The target was a TetR/AcrR family transcriptional regulator from Vibrionaceae.

Target sequence: MARITKAKWEENFANYNAIILRIFLNEGWDHVTYDRLSKETGLRKSTLQGYYPSNTDFEVALKGKVFPIIAQHLDFESKEALIASWQSAMKDTQFRMVMRMFVMHAYKKGADGSGRQGVLGLGKLIADKLPEDDALETIRLLFGLTVTELMGIDETSF

Starting nanobody, numbered sequentially along the chain: QVQLVESGGGLVQAGGSLRLSCAASGRTDGIAMMAWFRQAPGKEREFVAAVFRRGLTLYADSVKGRFTISRDNAKNTVFLQMNSLKPEDTAVYYCAAYPQDYEGYLVDPYLYWGQGTQVTVSS

Predicted complex (target, then binder):
């Protein structure tokens, strides 16, 4: 009896995590809420709190999923290739939503946000794959590019 | 709807080499990453190496410098060149593919798995 209940709980948890990921990648992190999940699942908020005690717990749905979504678009052959592929990737909806989340975490959480860990991981990867380039300088260029792309700023804007 | 078929496993003496292949068939235009995992008897399955669509490669620390993953996107085939093999590399090696398609992404980051190929390294 308890094992069947645990197995069903785990199946439910996986399905709800998939719904969270879908909302995030299509609409953005600020749309991941108890109210929205209640609408999508038909469950009461109190039932959802059994899986996600707080809003922070929704981030479990992203574990192990975000890096492949990002990395598939990127070309680490050179600094120039990385920058060009990143700019092209900003046209992809899922890539954009991940980047929006990083910017939002910097704004709302600063050094306490989980986005910090993601940026540090990216820096280590850049240092590993592009050892002749300054990883922090490269990250600064990529995030400057990210912000201007999110604002819709390009050469025609001037 | 992707099928993965591994080949190239076998018995080899320590210090030797093997080259594993994994051919993907079916709807392969949505594969973001292909990877190798391995499972020794009585142990959990562990990550070995991955290659992404645009050429980024990642390796487990235990195989860095000895193993090389590569991908032939035209043939939807991934390879694992295993050099300087050790008895602790003995395992069943599994190919995995990570879908790009958001709609198919419900339960497991690796929706598609091969059947596995045995690699045995004798001392």
């Amino acid at each position: 009896m308890a094992r069947i209940t645990k197995a069903k709980w785990e199946e439910n948890f996986a399905n709800y995590n998939a719904i969270i990921l879908r909302i995030f990648l299509n609409e953005g992190w600020d749309h991941v809420t108890y109210d929205r999940l209640s609408k999508e699942t038909g469950l009461r908020k109190s039932t959802l709190q059994g899986y996600y005690p707080s809003n922070t717990d929704f981030e479990v749905a992203l574990k192990g999923k975000v890096f492949p979504i990002i990395a598939q678009h990127l070309d680490f052959e050179s600094k120039e290739a990385l920058i060009a592929s990143w700019q092209s990737a900003m046209k992809d909806t899922q890539f954009r939503m991940v980047m929006r989340m990083f910017v939002m975490h910097a704004y709302k959480k600063g050094a306490d946000g989980s986005g910090r860990q993601g940026v540090l991981g990216l820096g280590k990867l850049i240092a590993d794959k592009l050892p002749e380039d300054d990883a922090l300088e490269t990250i600064r260029l990529l995030f400057g590019l990210t912000v201007t792309e999110l604002m819709g700023i390009d050469e025609t804007s001037f | 709807q992707v099928q993965l078929v591994e080949s190239g496993g076998g018995l080899v003496q320590a210090g030797g080499s093997l080259r594993l292949s994994c051919a993907a068939s079916g709807r392969t235009d949505g594969i973001a990453m292909m990877a190798w995992f391995r499972q020794a008897p009585g142990k959990e399955r562990e990550f070995v190496a991955a290659v992404f669509r645009r050429g980024l490669t990642l390796y487990a620390d235990s195989v860095k410098g000895r193993f090389t993953i590569s991908r032939d996107n035209a043939k939807n085939t991934v390879f694992l060149q295993m050099n300087s093999l050790k008895p602790e590399d003995t395992a069943v090696y599994y190919c995995a593919a990570y879908p790009q398609d958001y709609e198919g992404y419900l339960v497991d980051p690796y929706l598609y798995w091969g059947q596995g190929t045995q690699v045995t390294v004798s001392s």

Every structure and outcome here came from computer prediction, and none was tested at the bench.

The first variant, F52T/Y105H, was predicted to be severely damaging. In the starting nanobody, Phe52 in CDR2 lay against the target's Phe67, Pro68, Ala71 and Gln72, a largely nonpolar helical surface well suited to an aromatic ring. Tyr105 in CDR3 rested on the target's Leu21 and Lys65. With threonine and histidine in their places, the nanobody could not be positioned reliably. Threonine probably covered too little of that helix, but with both mutations made together, we could not blame either alone. The starting design stayed in place.

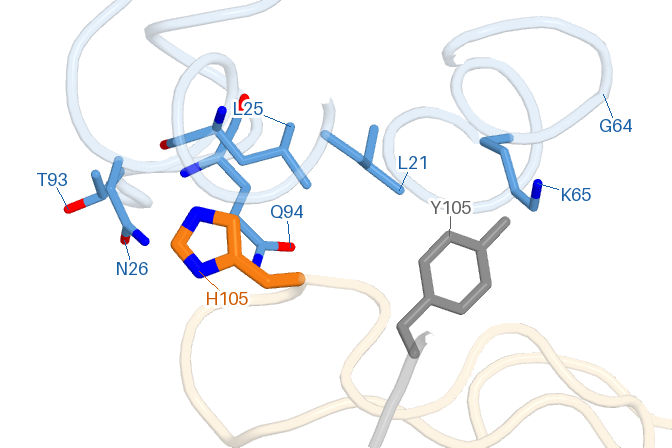
Y105H, with the variant laid onto the earlier design's pose near Leu21, Lys65 and Gln94, showing the old side chain in gray, the new one in orange and target residues in blue. Throughout, dashed lines are the polar contacts of just the one model drawn; the text follows the consensus of the predictions, so the two can differ.

L106I, in CDR3, was predicted to be tolerated, with essentially no change from the starting design. Leucine had leaned on the target's Ala18, whereas isoleucine, which branches closer to the backbone, only grazed it. Meanwhile, the nanobody's Gln100 picked up a backbone hydrogen bond with the target's Gln72. Either those changes offset each other or neither mattered much. The mutation was not carried forward.

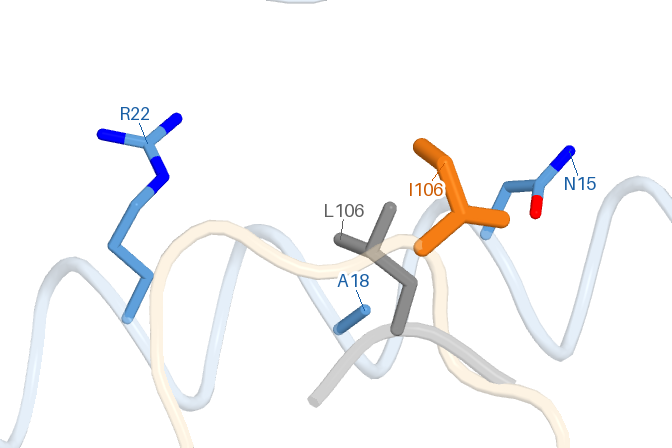
L106I beside the target's Asn15, Ala18 and Arg22.

Next came L56D/Y102I, which was predicted to diminish binding sharply. Leu56 in CDR2 had nestled among the target's Phe76, Leu125 and Lys129, while Tyr102 in CDR3 met the target's Leu25. The variant had no dependable placement, so we had no new contacts to read. Aspartate is costly to bury among greasy side chains, and the target's Asp75 was close enough that it might have repelled it. That was a plausible explanation, though the loss of the tyrosine ring could also have contributed. We stayed with the starting design.

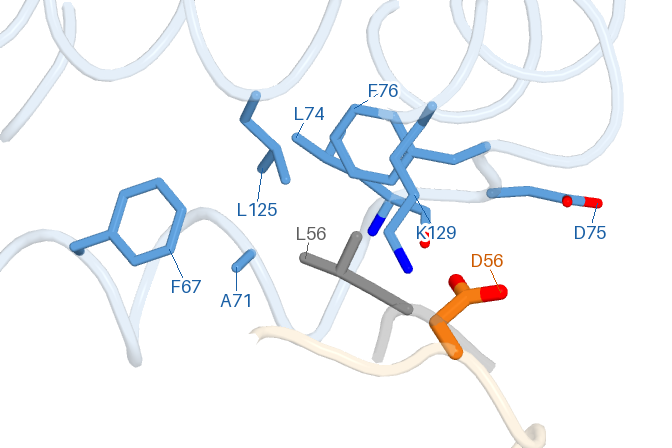
L56D among the target's Asp75, Phe76, Leu125 and Lys129.

For Y105L, the prediction was a tolerated mutation that left binding about the same. Tyrosine had touched the target's Leu21 and Lys65; leucine kept Leu21 and exchanged Lys65 for Ile69. Elsewhere, the nanobody's Leu106 reached the target's Arg22, and its Arg53 lost a hydrogen bond to the target's Gln72. In this pose, then, an aliphatic side chain seemed able to stand in for the ring. With no net gain, the tyrosine stayed.

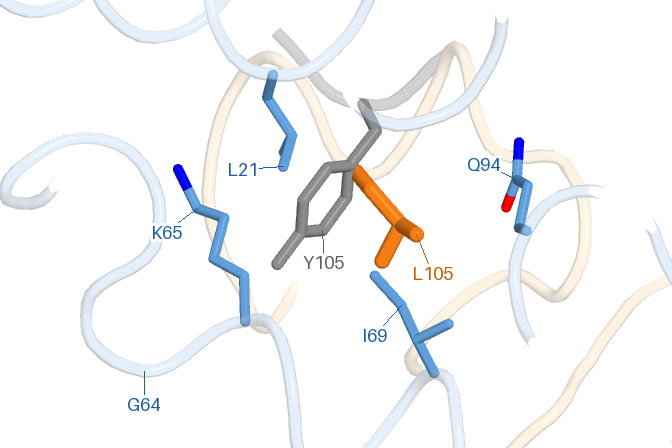
Y105L near the target's Leu21, Lys65 and Ile69.

The pair R54I/Y102Q was predicted to be highly damaging relative to the starting design. Arg54 in CDR2 had lain along the target's His73 and formed a salt bridge with its Asp75, an interaction isoleucine cannot make. Glutamine at position 102 offered the target's Leu25 a polar amide in place of a ring. No trustworthy pose emerged. Losing the charge pair was a reasonable suspect, but Tyr102 had now been replaced in two damaging variants, and neither separated its role from its partner's. Both mutations were dropped.

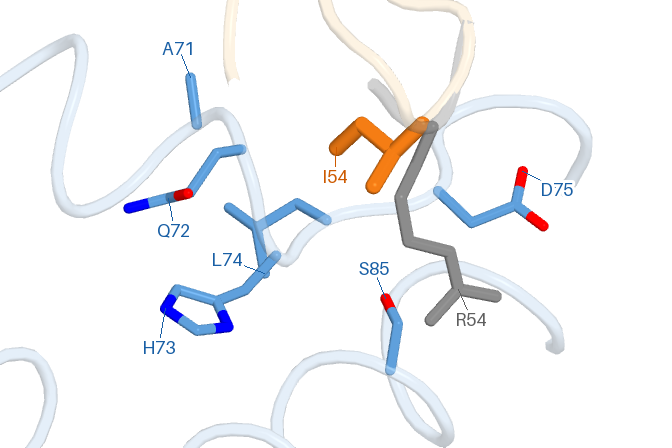
R54I near the target's His73 and Asp75, with the variant laid onto the earlier design's pose.

A32I/Y98L was predicted to boost binding over the starting design. Position 32 in CDR1 touched the target's Gln72 both as alanine and as isoleucine, and position 98 in CDR3 met the target's Pro68 both as tyrosine and as leucine. The partners stayed the same, but the nanobody shifted on the target. One side chain had grown and the other had shrunk, which may have let them fit this helix more closely. We could not divide the credit between them, and both went forward in what became the best design so far.

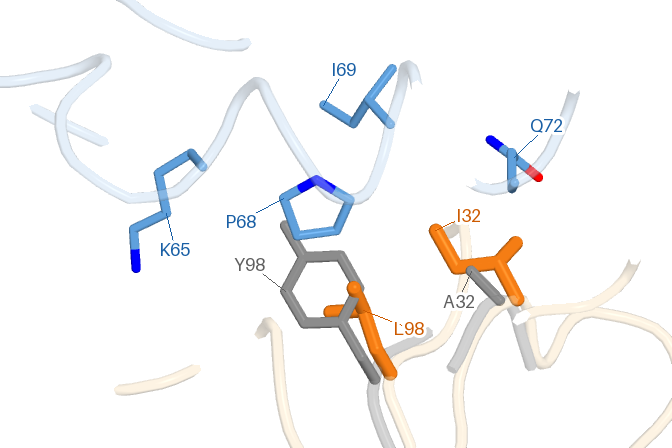
A32I/Y98L facing the target's Lys65, Pro68, Ile69 and Gln72.

On that background, I32Q was predicted to diminish binding greatly. Glutamine still touched the target's Gln72, as isoleucine had, and the pose moved again. The contacts alone did not explain so large a drop. Alanine and isoleucine are both nonpolar, so perhaps this spot near the target's Pro68 and Ile69 was a poor home for an amide, which needs hydrogen bond partners once it leaves water. Ile32 was retained.

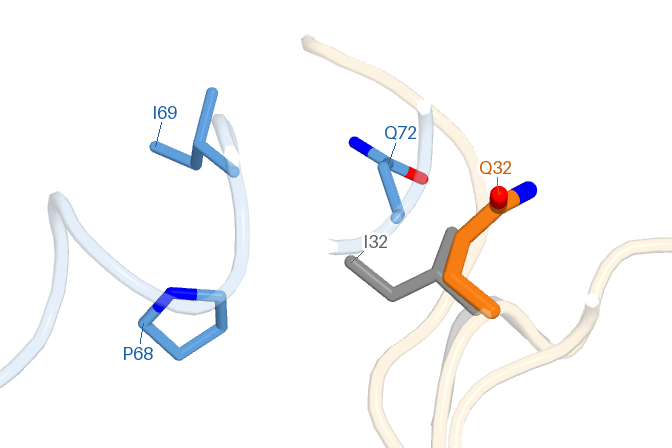
I32Q alongside the target's Pro68, Ile69 and Gln72.

With F52Y/L106S, predicted binding stayed level with the best design so far, so the pair counted as tolerated. Tyr52 covered the same target residues as phenylalanine: Phe67, Pro68, Ala71 and Gln72. The ring was preserved, and there was apparently room for a hydroxyl. Leu106 had no consistent partner in the best design so far, and serine merely brushed the target's Ala18, so there may have been little to lose. The pose shifted, and the nanobody's Ile32 gained contact with the target's Pro68, but neither mutation was adopted.

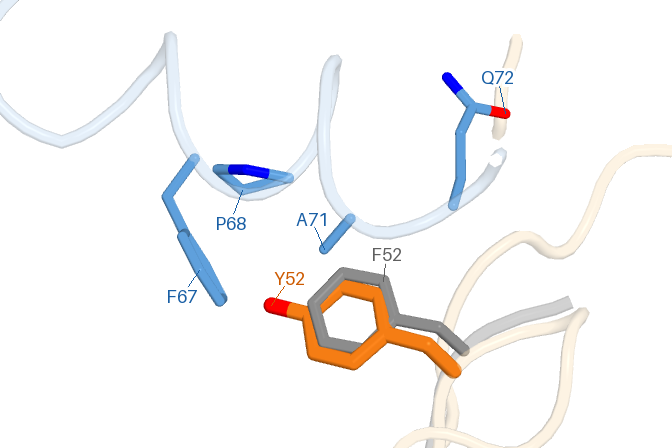
F52Y against the target's Phe67, Pro68, Ala71 and Gln72.

Q100L, in CDR3, was predicted to be advantageous. Glutamine had only skimmed the target's Gln72 and Gln94, and leucine made similarly faint contact with Ile69 and Gln72. The more telling changes lay elsewhere. The nanobody's Ile32 gained the target's Pro68, and its Asp101 and Glu103 formed salt bridges with the target's Arg22. Leucine may have favored a loop shape that presented those acidic side chains to the arginine, making its effect largely indirect. Q100L joined A32I/Y98L in the best design so far.

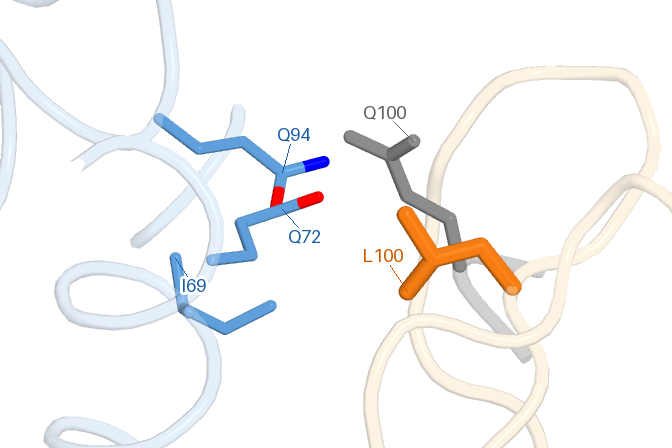
Q100L near the target's Ile69, Gln72 and Gln94.

We then came to L56F/L106M, a variant predicted to be strongly damaging. Leu56 had still occupied the patch formed by the target's Phe76, Leu125 and Lys129, and Leu106 had by now settled against the target's Leu21, Lys65 and Ile69. Both replacements were hydrophobic, yet the nanobody no longer had a convincing pose. Phenylalanine may have been too bulky, or flexible methionine may have fitted less well than leucine. The earlier tolerance at position 106 was a weak guide, since that residue now had different neighbors. Both leucines stayed.

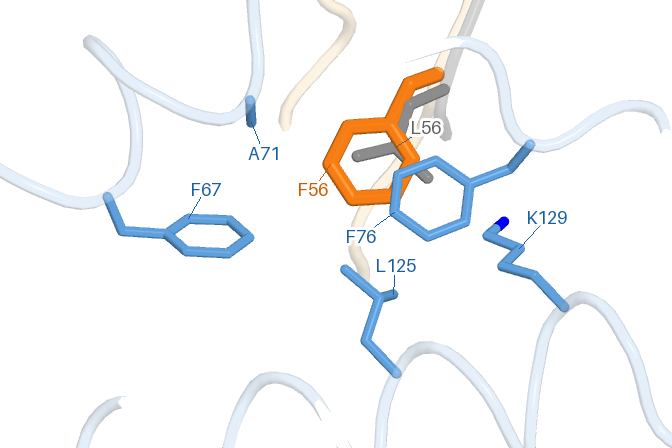
L56F beside the target's Phe76, Leu125 and Lys129.

D108S was predicted to diminish binding compared with the best design so far. Neither aspartate nor serine at this CDR3 position made lasting contact with the target. Even so, the nanobody's Asp101 and Glu103 lost their salt bridges to the target's Arg22, and its Tyr105 came away from the target's Gln94. We inferred that Asp108 helped hold the loop in shape, or that its negative charge suited the approach to the arginine. The aspartate was kept.

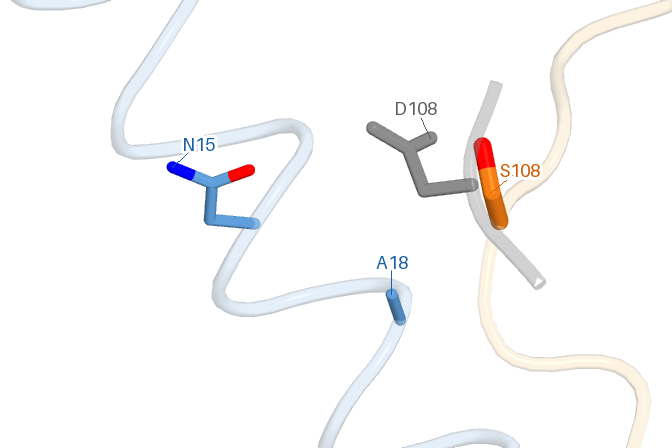
D108S with the target's Asn15 and Ala18.

For L111D, the predicted effect was very damaging. This CDR3 position also had no stable contact with the target, before or after. Again, the nanobody's salt bridges from Asp101 and Glu103 to the target's Arg22 disappeared, along with the contact between its Tyr105 and the target's Gln94. Leucine may have supported the base of the loop in a way that a charged side chain could not. The lost contacts matched those of D108S, so they did not explain why this drop was larger. Leu111 remained.

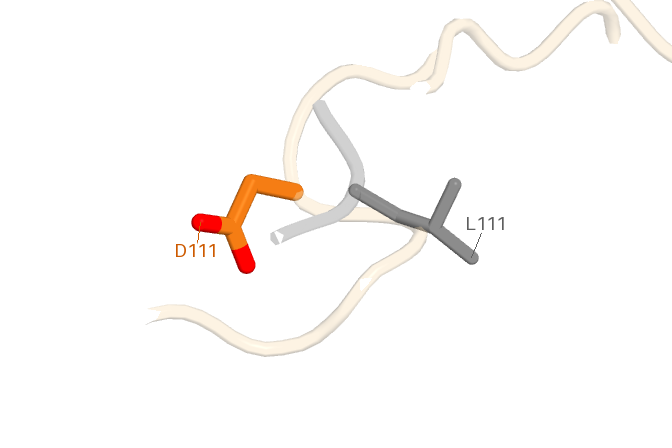
L111D, with no target residue near enough to be drawn.

P109V, also in CDR3, was predicted to reduce binding steeply. Proline had made no regular contact, and valine actually gained one, with the target's Lys65. But the nanobody's Asp101 and Glu103 let go of the target's Arg22, and its Gly104 lost a backbone hydrogen bond to the target's Gln94. Proline restricts the backbone, and that stiffness was probably worth more than the added contact. The best design so far kept its proline.

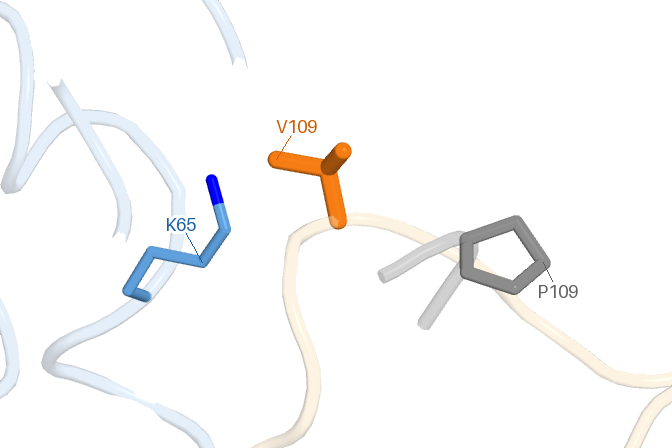
P109V near the target's Lys65, with the old binder laid onto the new pose.

Y105K was predicted to be deeply damaging. In the best design so far, Tyr105 had different partners from those at the start: it lay against the target's Arg22, Asn26 and Gln94 and hydrogen bonded to Asn26. Lysine kept only a glancing contact with Gln94. The nanobody also lost its salt bridges to Arg22 and the backbone hydrogen bond between its Gly104 and Gln94. A positive charge beside the target's arginine was probably unwelcome, unlike the neutral leucine tolerated in the earlier pose. The mutation was set aside.

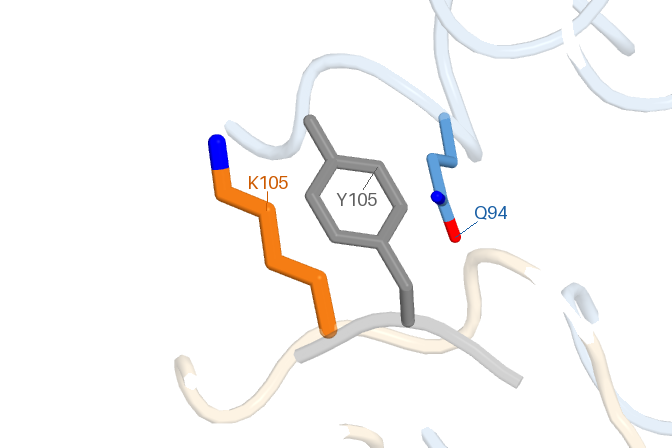
Y105K near the target's Gln94, with the old binder laid onto the new pose.

Y105R was predicted to diminish binding against the same design, though less severely than lysine. Where tyrosine had engaged the target's Arg22, Asn26 and Gln94, arginine found no persistent partner. The nanobody's salt bridges from Asp101 and Glu103 were lost again, as was the hydrogen bond from its Gly104. This fitted the idea that the site disfavored positive charge, although the contacts did not reveal why arginine cost less. Tyr105 stayed.

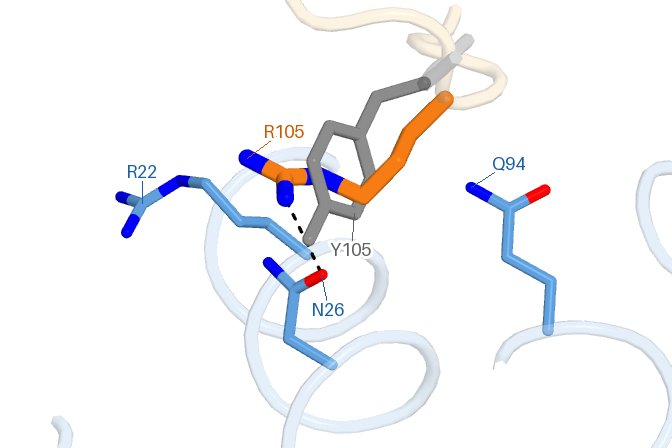
Y105R with the target's Arg22, Asn26 and Gln94.

The best design overall therefore carried A32I/Y98L/Q100L. It was predicted to bind far better than the starting nanobody, and its interface was modelled with confidence.

Final sequence: QVQLVESGGGLVQAGGSLRLSCAASGRTDGIIMMAWFRQAPGKEREFVAAVFRRGLTLYADSVKGRFTISRDNAKNTVFLQMNSLKPEDTAVYYCAALPLDYEGYLVDPYLYWGQGTQVTVSS

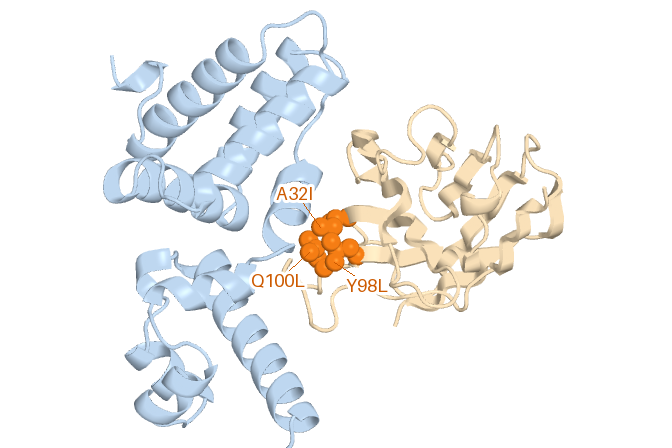
The whole final complex, with the target in pale blue, the nanobody in pale orange and the side chains that differ from the start as orange spheres.

So what did this target want from a binder? The predictions favored nonpolar side chains along its helix from Phe67 to Gln72: the nanobody's Ile32, Leu58 and Leu98, with phenylalanine or tyrosine at 52 and leucine nearby at 100. In CDR2, the favored design placed Leu56 among the target's Phe76, Leu125 and Lys129, paired Arg54 with the target's Asp75, and used Arg53 and Thr57 to hydrogen bond to the target's Gln72 and Lys129, respectively. The preferences at 52, 54 and 56 rested on paired mutations, and positions 53, 57 and 58 were never varied.

In CDR3, the predictions favored acidic residues at 101 and 103 facing the target's Arg22, the Gly104 backbone meeting the target's Gln94, and Tyr105 reaching the target's Asn26. The nanobody's Leu106 and Tyr110 covered the target's Leu21 and Lys65. The things to avoid were glutamine at 32, positive charge at 105, and the replacements tried at Asp108, Pro109 and Leu111, residues that made no sustained contact themselves but appeared to hold the rest of the loop against the target.